Nanobody edits against a Bacteroidota CoA-binding domain-containing protein

The target was a CoA-binding domain-containing protein from Bacteroidota.

Target sequence: MGKTLIIGASSDTGRYSYLAAQELLAYGHEIELIGRKPDVIFGKKIETQKKDFEDIDTVTLYISDKFQPEYYKYVVSLNPRRVIFNPGTENPEFEELLIQNDIHVEEACTLVMLKTGQY

Starting nanobody, numbered sequentially rather than by an antibody scheme: EVQLLESGGGEVQPGGSLRLSCAASGFTVSTYFMSWYRQAPGKQREWVSTIFPDGITFYAESVKGRFTISRDNAKNTLYLQMSSLRAEDTAVYYCAAVSKKDFGSGEPKYWGQGTLVTVKP

This is the structural model for those sequences.
């Protein structure tokens, strides 16, 4: 059972990445967090650097396509089973790169997938 | 100009009910992710409930089974039906909106001014 990495994690309760962290844990998923501002939420550290996490099954993106290029090599290096592009984060260039590296791409909302049993 | 205007707050006894309204202008509520948040005195603003453009709903664990989020697209209005109210539900309740474009990468850009709900012991 692998972990979910949230890129764009935040301690701001108004951000949907915050709600995604809460709901992933509530559904029994283990998480890792990368964001711009260091903090601890739900007992997990928000890492501000591209930490070499082990055993990442899913990467879920909560950053716009404009900020994704610096993550291309990093996410590929994690070799997740899939990457989820939440609404507003879709990026054809990144999606093509992921497909070329045999990583499954989903344009979907993580929260909806959890609620509907599709996660 | 986007505006969100909450109403329906007031004083209520424990176990009572209130319906909050959030009248929206400048956008169509059914195309946005619409949420209720609340902030109790001395506490951080907390998420309460969200209704998605496709109508799927989410609730904080503390309000599940007691609160119902809904919308009336003809009136461009968001609702929060609150029942079985408790003292810990006392807070200023805020309506918030975020577009699909900003959902994953942003924070709600539009917030109402809030409506006070007081549950008296």

All structures and binding effects here are model predictions, and experiments might show something different.

Trial 1. K100T and E107V were made in CDR3 of the starting nanobody, the first template. The pair was predicted to reduce affinity and was dropped. K100 had rested against target P87, whereas the shorter threonine only grazed target P87 and G88. Valine removed the negative charge of E107 near target D12 but scarcely reached target R15, and binder S105 lost contact with target I63 and S64. Lost packing may have outweighed any relief of repulsion.

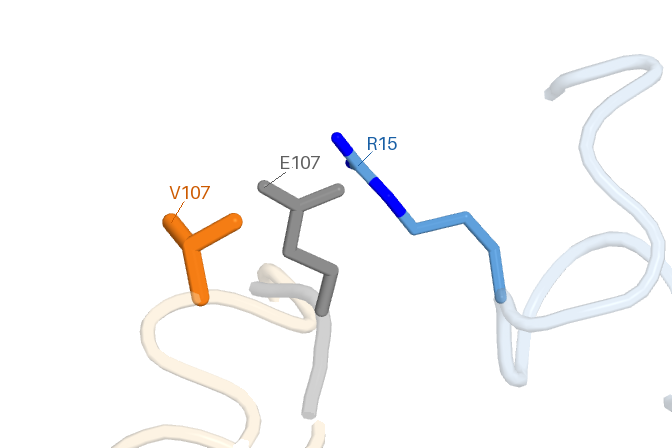
E107V near target R15, with the old binder laid onto the new pose, the old side chain gray, the new one orange and the target blue. Each close-up shows one of several predicted models, with close polar atoms joined by dashes; the description keeps to bonds found in a majority of the models.

Trial 2. Under I56L in CDR2 and F103I in CDR3, predicted affinity moved sharply downward. In the template, I56 lay against target V112 and K115, and F103 sat among target Y16, P87 and C109. The variant could not be placed reliably, so its contacts were unknown. Isoleucine may have been a poor substitute for a flat ring between tyrosine and proline, but neither edit was tested alone.

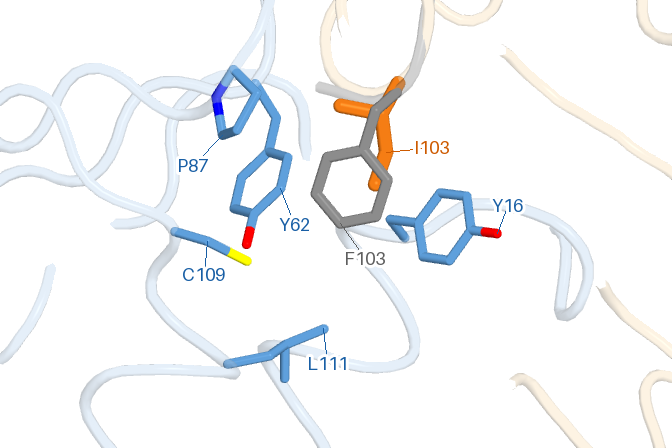
F103I with target Y16, Y62, P87, C109 and L111.

Trial 3. For binding to the target, F33Y in CDR1 with G104N in CDR3 was predicted to be strongly detrimental. Both original residues met target P87, F33 through its ring and G104 through a hydrogen bond between backbones. No dependable pose emerged for the variant. Asparagine might have crowded this close approach of the chains, though the pair could not establish that.

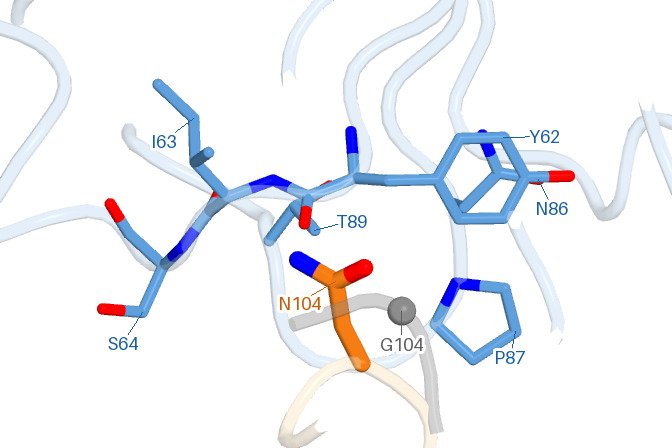
G104N with target Y62, I63, S64, N86, P87 and T89.

Trial 4. G106Y, in CDR3, was modelled as a strongly affinity-reducing change. The glycine backbone had formed a hydrogen bond to target R15, while tyrosine lost that bond and only brushed the arginine. The loop probably could not house a large ring while holding its backbone in place.

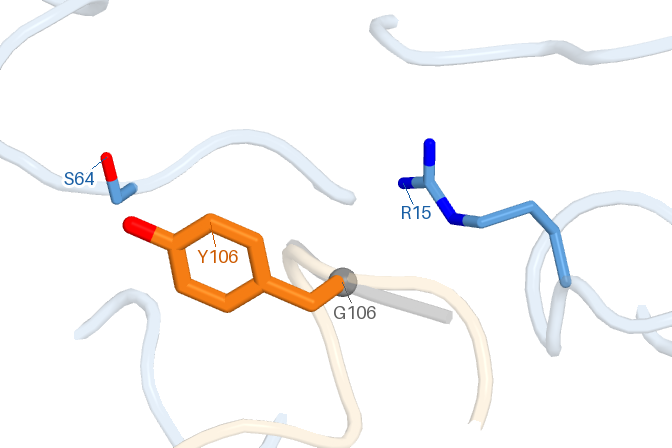
G106Y with target R15 and S64.

Trial 5. Under S35L in CDR1, computed affinity fell steeply, and the starting design remained the template. S35 had been hydrogen-bonded to target Y16, and the variant gave no trustworthy pose. Leucine both removes the hydroxyl and adds bulk, so it may have left too little room for the target's ring.

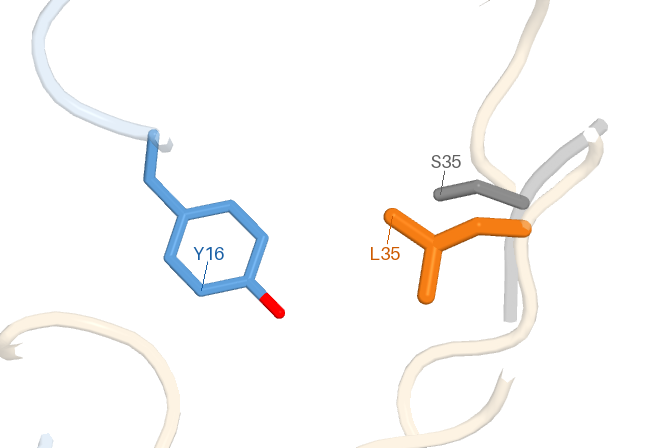
S35L with target Y16.

Trial 6. The CDR3 pair G104A and E107G was predicted to benefit binding and became the template. A104 kept the backbone hydrogen bond with target P87 and added a contact with target Y62. G107 hardly engaged target G14 and R15, but it removed the acid near target D12. Binder V98 lost contact with target Y16. The added methyl, the reduced repulsion or both could have accounted for the gain.

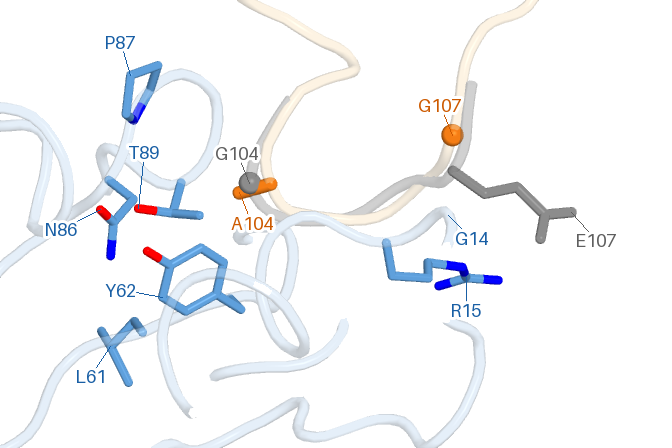
G104A and E107G with target G14, R15, Y62 and P87.

Trial 7. F33Y alone was a predicted affinity-enhancing change and was carried forward. Tyrosine lay against target P87 as phenylalanine had, and binder F52 lost contact with target L111, so the contacts did not explain the gain. The result did suggest that G104N had been the damaging edit in trial 3, although the template had since changed.

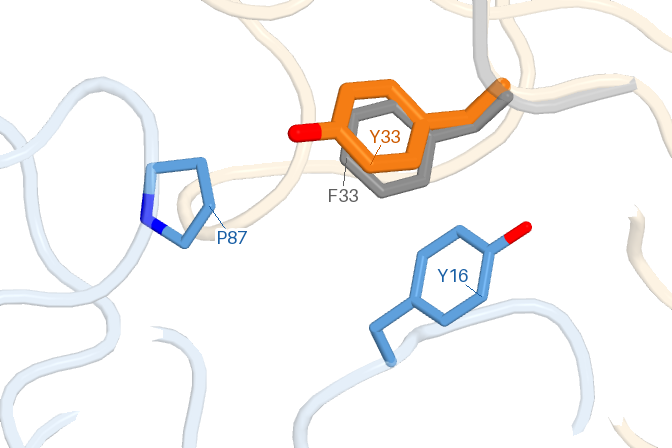
F33Y with target Y16 and P87.

Trial 8. Under the reversion A104G, modelled affinity moved downward, so alanine stayed. Glycine made a backbone hydrogen bond with target P87 but gave up target Y62. The template's hydrogen bond from binder T50 to target Y16 and its salt bridge from binder K100 to target E90 also disappeared. New contacts from binder F52 to target L111 and binder G106 to target Y16 apparently did not compensate. In this template, the methyl seemed to help seat CDR3.

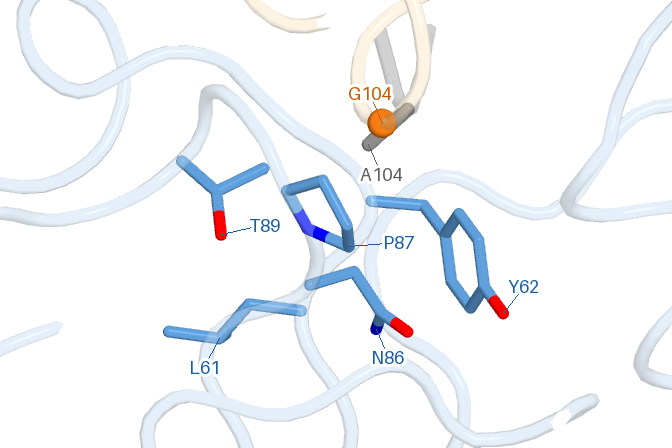
A104G with target L61, Y62, N86, P87 and T89.

Trial 9. For binding to the target, F103W was computed to be highly detrimental. Tryptophan retained the contacts with target Y16, P87 and C109 and also reached target Y62, N86 and L111. However, binder T50 lost both its hydrogen bond and its packing with target Y16, and binder S105 left target I63. The larger ring probably displaced its neighbours, touching more of the target while fitting it less well.

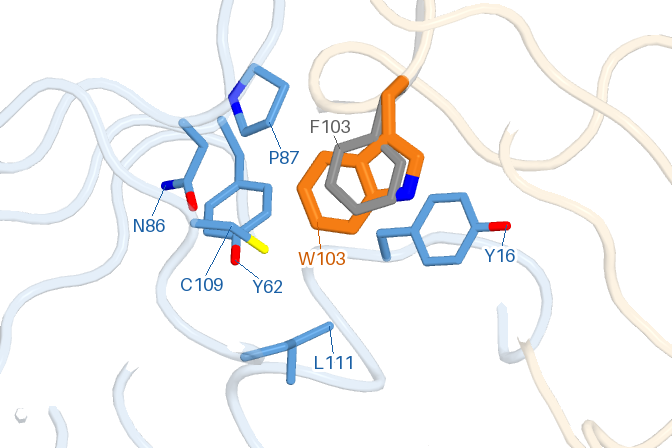
F103W with target Y16, Y62, N86, P87, C109 and L111.

Trial 10. Y33F with S105G in CDR3 was predicted to reduce affinity greatly. F33 still met target P87. S105 had contacted target I63 and S64 and made a backbone hydrogen bond to target R15, whereas glycine kept only a faint contact with that arginine. The bonds from binder T50 to target Y16 and binder K100 to target E90 were lost too. Glycine may have loosened the loop, adding to the cost of undoing F33Y.

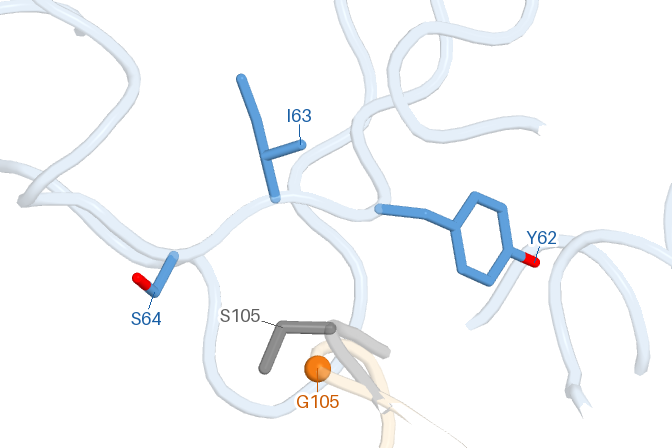
S105G with target Y62, I63 and S64.

Trial 11. Under Y33F and the CDR2 edit F52S, expected affinity went down, leaving the template from trial 7 in place. F52 had covered target C109 and V112, but serine only skimmed the valine. F33 touched target C109 as well as P87, while binder T50 lost its hold on target Y16. Uncovering a nonpolar patch was a plausible cost, though the reversion at binder position 33 could also have explained the decline.

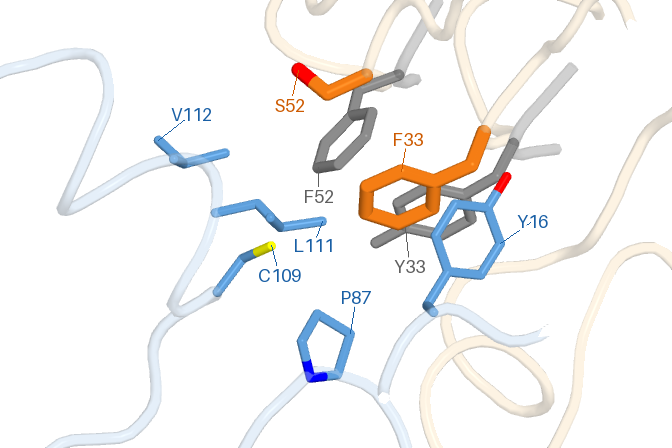
Y33F and F52S with target Y16, P87, C109, L111 and V112.

Trial 12. F58M in CDR2 with G106V in CDR3 was beneficial for predicted binding, and both entered the template. Flexible methionine kept target L111 and K115 and traded target V112 for E23. V106 made a backbone hydrogen bond to target R15, which the template's glycine had only grazed, and binder P108 settled against target Y16. Binder S35 lost its bond to that tyrosine, and binder I56 left target V112 and K115. Valine may have steadied the loop without the bulk of tyrosine, but the gain belonged to the pair.

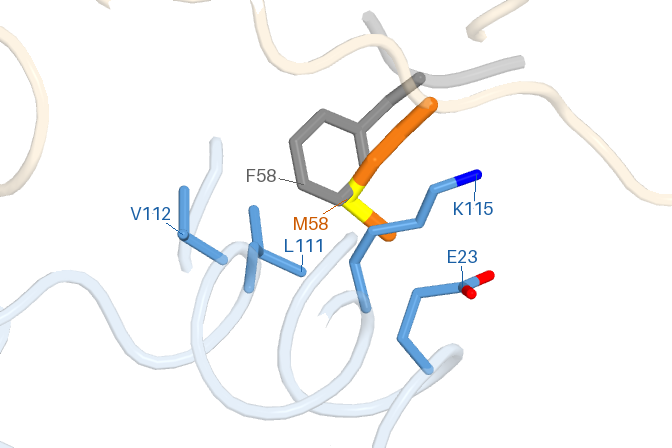
F58M with target E23, L111, V112 and K115.

Trial 13. The F103N and S105W variant was modelled as strongly affinity-reducing. Asparagine lost target Y16 and C109 and scarcely met target P87. Tryptophan spread across target Y62, I63, S64, G88 and T89 but lacked the serine's backbone bond to target R15. Binder Y33 also left target P87, and hydrogen bonds from binder Y37 and T50 disappeared. New surface at one position apparently could not make up for disruption around the buried ring.

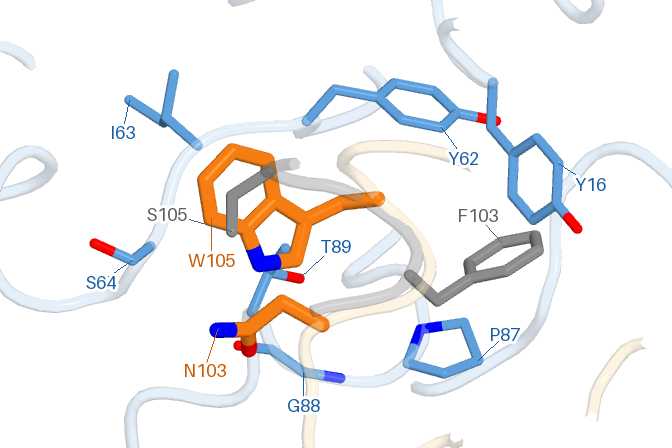
F103N and S105W with target Y16, Y62, I63, S64 and P87.

Trial 14. Under Y33L and K100I, predicted affinity dropped far below that of the template. Leucine contacted target Y16 in place of P87. Isoleucine stayed against target P87 but, being uncharged, could not keep the salt bridge to target E90. Losing the aromatic ring, the charge or both probably mattered, and the return of the bond from binder S35 to target Y16 did not rescue the variant.

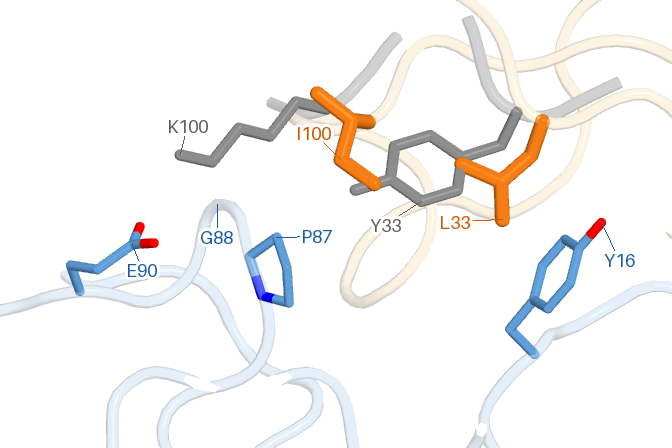
Y33L and K100I with target Y16, P87, G88 and E90.

Trial 15. For binding to the target, S105Y was predicted to be severely detrimental. Tyrosine preserved the backbone bond to target R15 and the contact with target I63, and added target S64. Binder S35 and A104 gained hydrogen bonds to target Y16 and P87, respectively. These contacts did not explain the loss, although strain from a bulky ring would also fit the result with S105W.

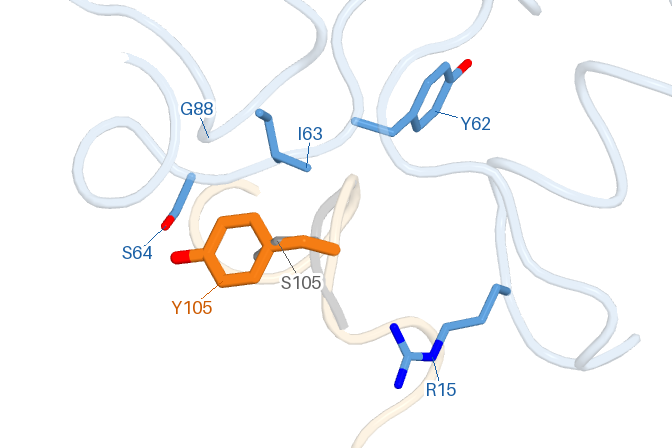
S105Y with target R15, Y62, I63, S64 and G88.

Trial 16. Y33F with G107E, a double reversion, was computed to be affinity-reducing. F33 remained against target P87. The glutamate touched target R15 but again brought a negative charge close to target D12. Binder V106 lost its bond to target R15, and binder K100 its salt bridge to target E90. This was consistent with an acid being unfavorable at binder position 107, though Y33F could have contributed some or all of the loss.

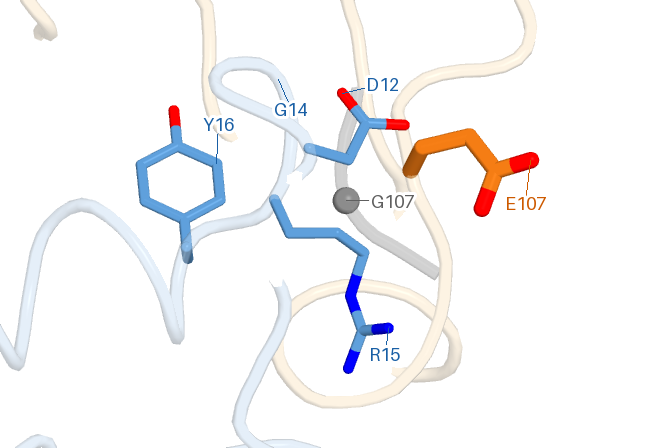
G107E with target D12, G14, R15 and Y16.

Trial 17. Under M58L and A104G, modelled affinity stayed about the same, and the template was kept. Leucine held target L111 and K115 and exchanged target E23 for V112. Glycine lost target Y62 but made backbone bonds with target R15 and P87, while binder W47 and Y59 gained contacts with target K115. Either leucine offset the cost seen in trial 8, or the alanine mattered less in this template.

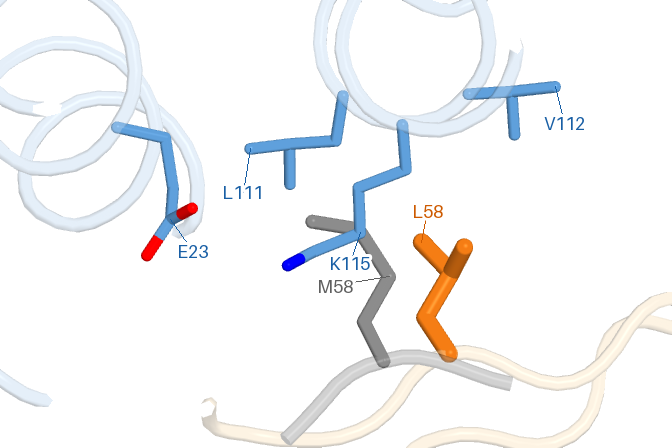
M58L with target E23, L111, V112 and K115.

The best design was the template from trial 12, carrying F33Y, F58M, G104A, G106V and E107G. It was predicted to bind far better than the start, with a confidently modelled interface.

Final sequence: EVQLLESGGGEVQPGGSLRLSCAASGFTVSTYYMSWYRQAPGKQREWVSTIFPDGITMYAESVKGRFTISRDNAKNTLYLQMSSLRAEDTAVYYCAAVSKKDFASVGPKYWGQGTLVTVKP

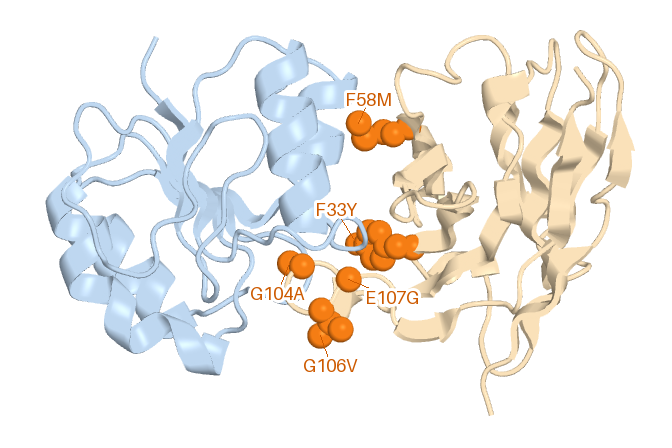
The whole final complex, with the target pale blue, the binder pale orange and the side chains that differ from the start as orange spheres.

The predictions favored a binder fitted closely around target Y16 and P87. Binder F103 touched both, and every variant replacing it fared far worse, though only tryptophan was tested alone. Beside target P87, they favored tyrosine at binder position 33 and retention of binder K100, which paired with target E90. Binder T50 supplied a hydrogen bond to target Y16, and nearby S35 was preferred to leucine even though its own bond was dispensable.

Along target C109, L111, V112 and K115, the favored designs offered nonpolar side chains, with phenylalanine at binder position 52 and methionine, or possibly leucine, at 58. Binder framework residues Y37, R45 and W47 met target G14, T13 and L19, respectively, but were never varied.

From binder position 104 to 107, the predictions favored compact residues that let the backbone approach target R15. These were alanine at 104 against target Y62, serine at 105 against target I63, valine at 106 and glycine at 107, the last two supported only by paired edits. They argued against large rings at 105 and 106 and, less directly, against asparagine at 104, glycine at 105 and an acid near target D12. Extra contacts from larger aromatic rings in this loop did not bring better predicted binding.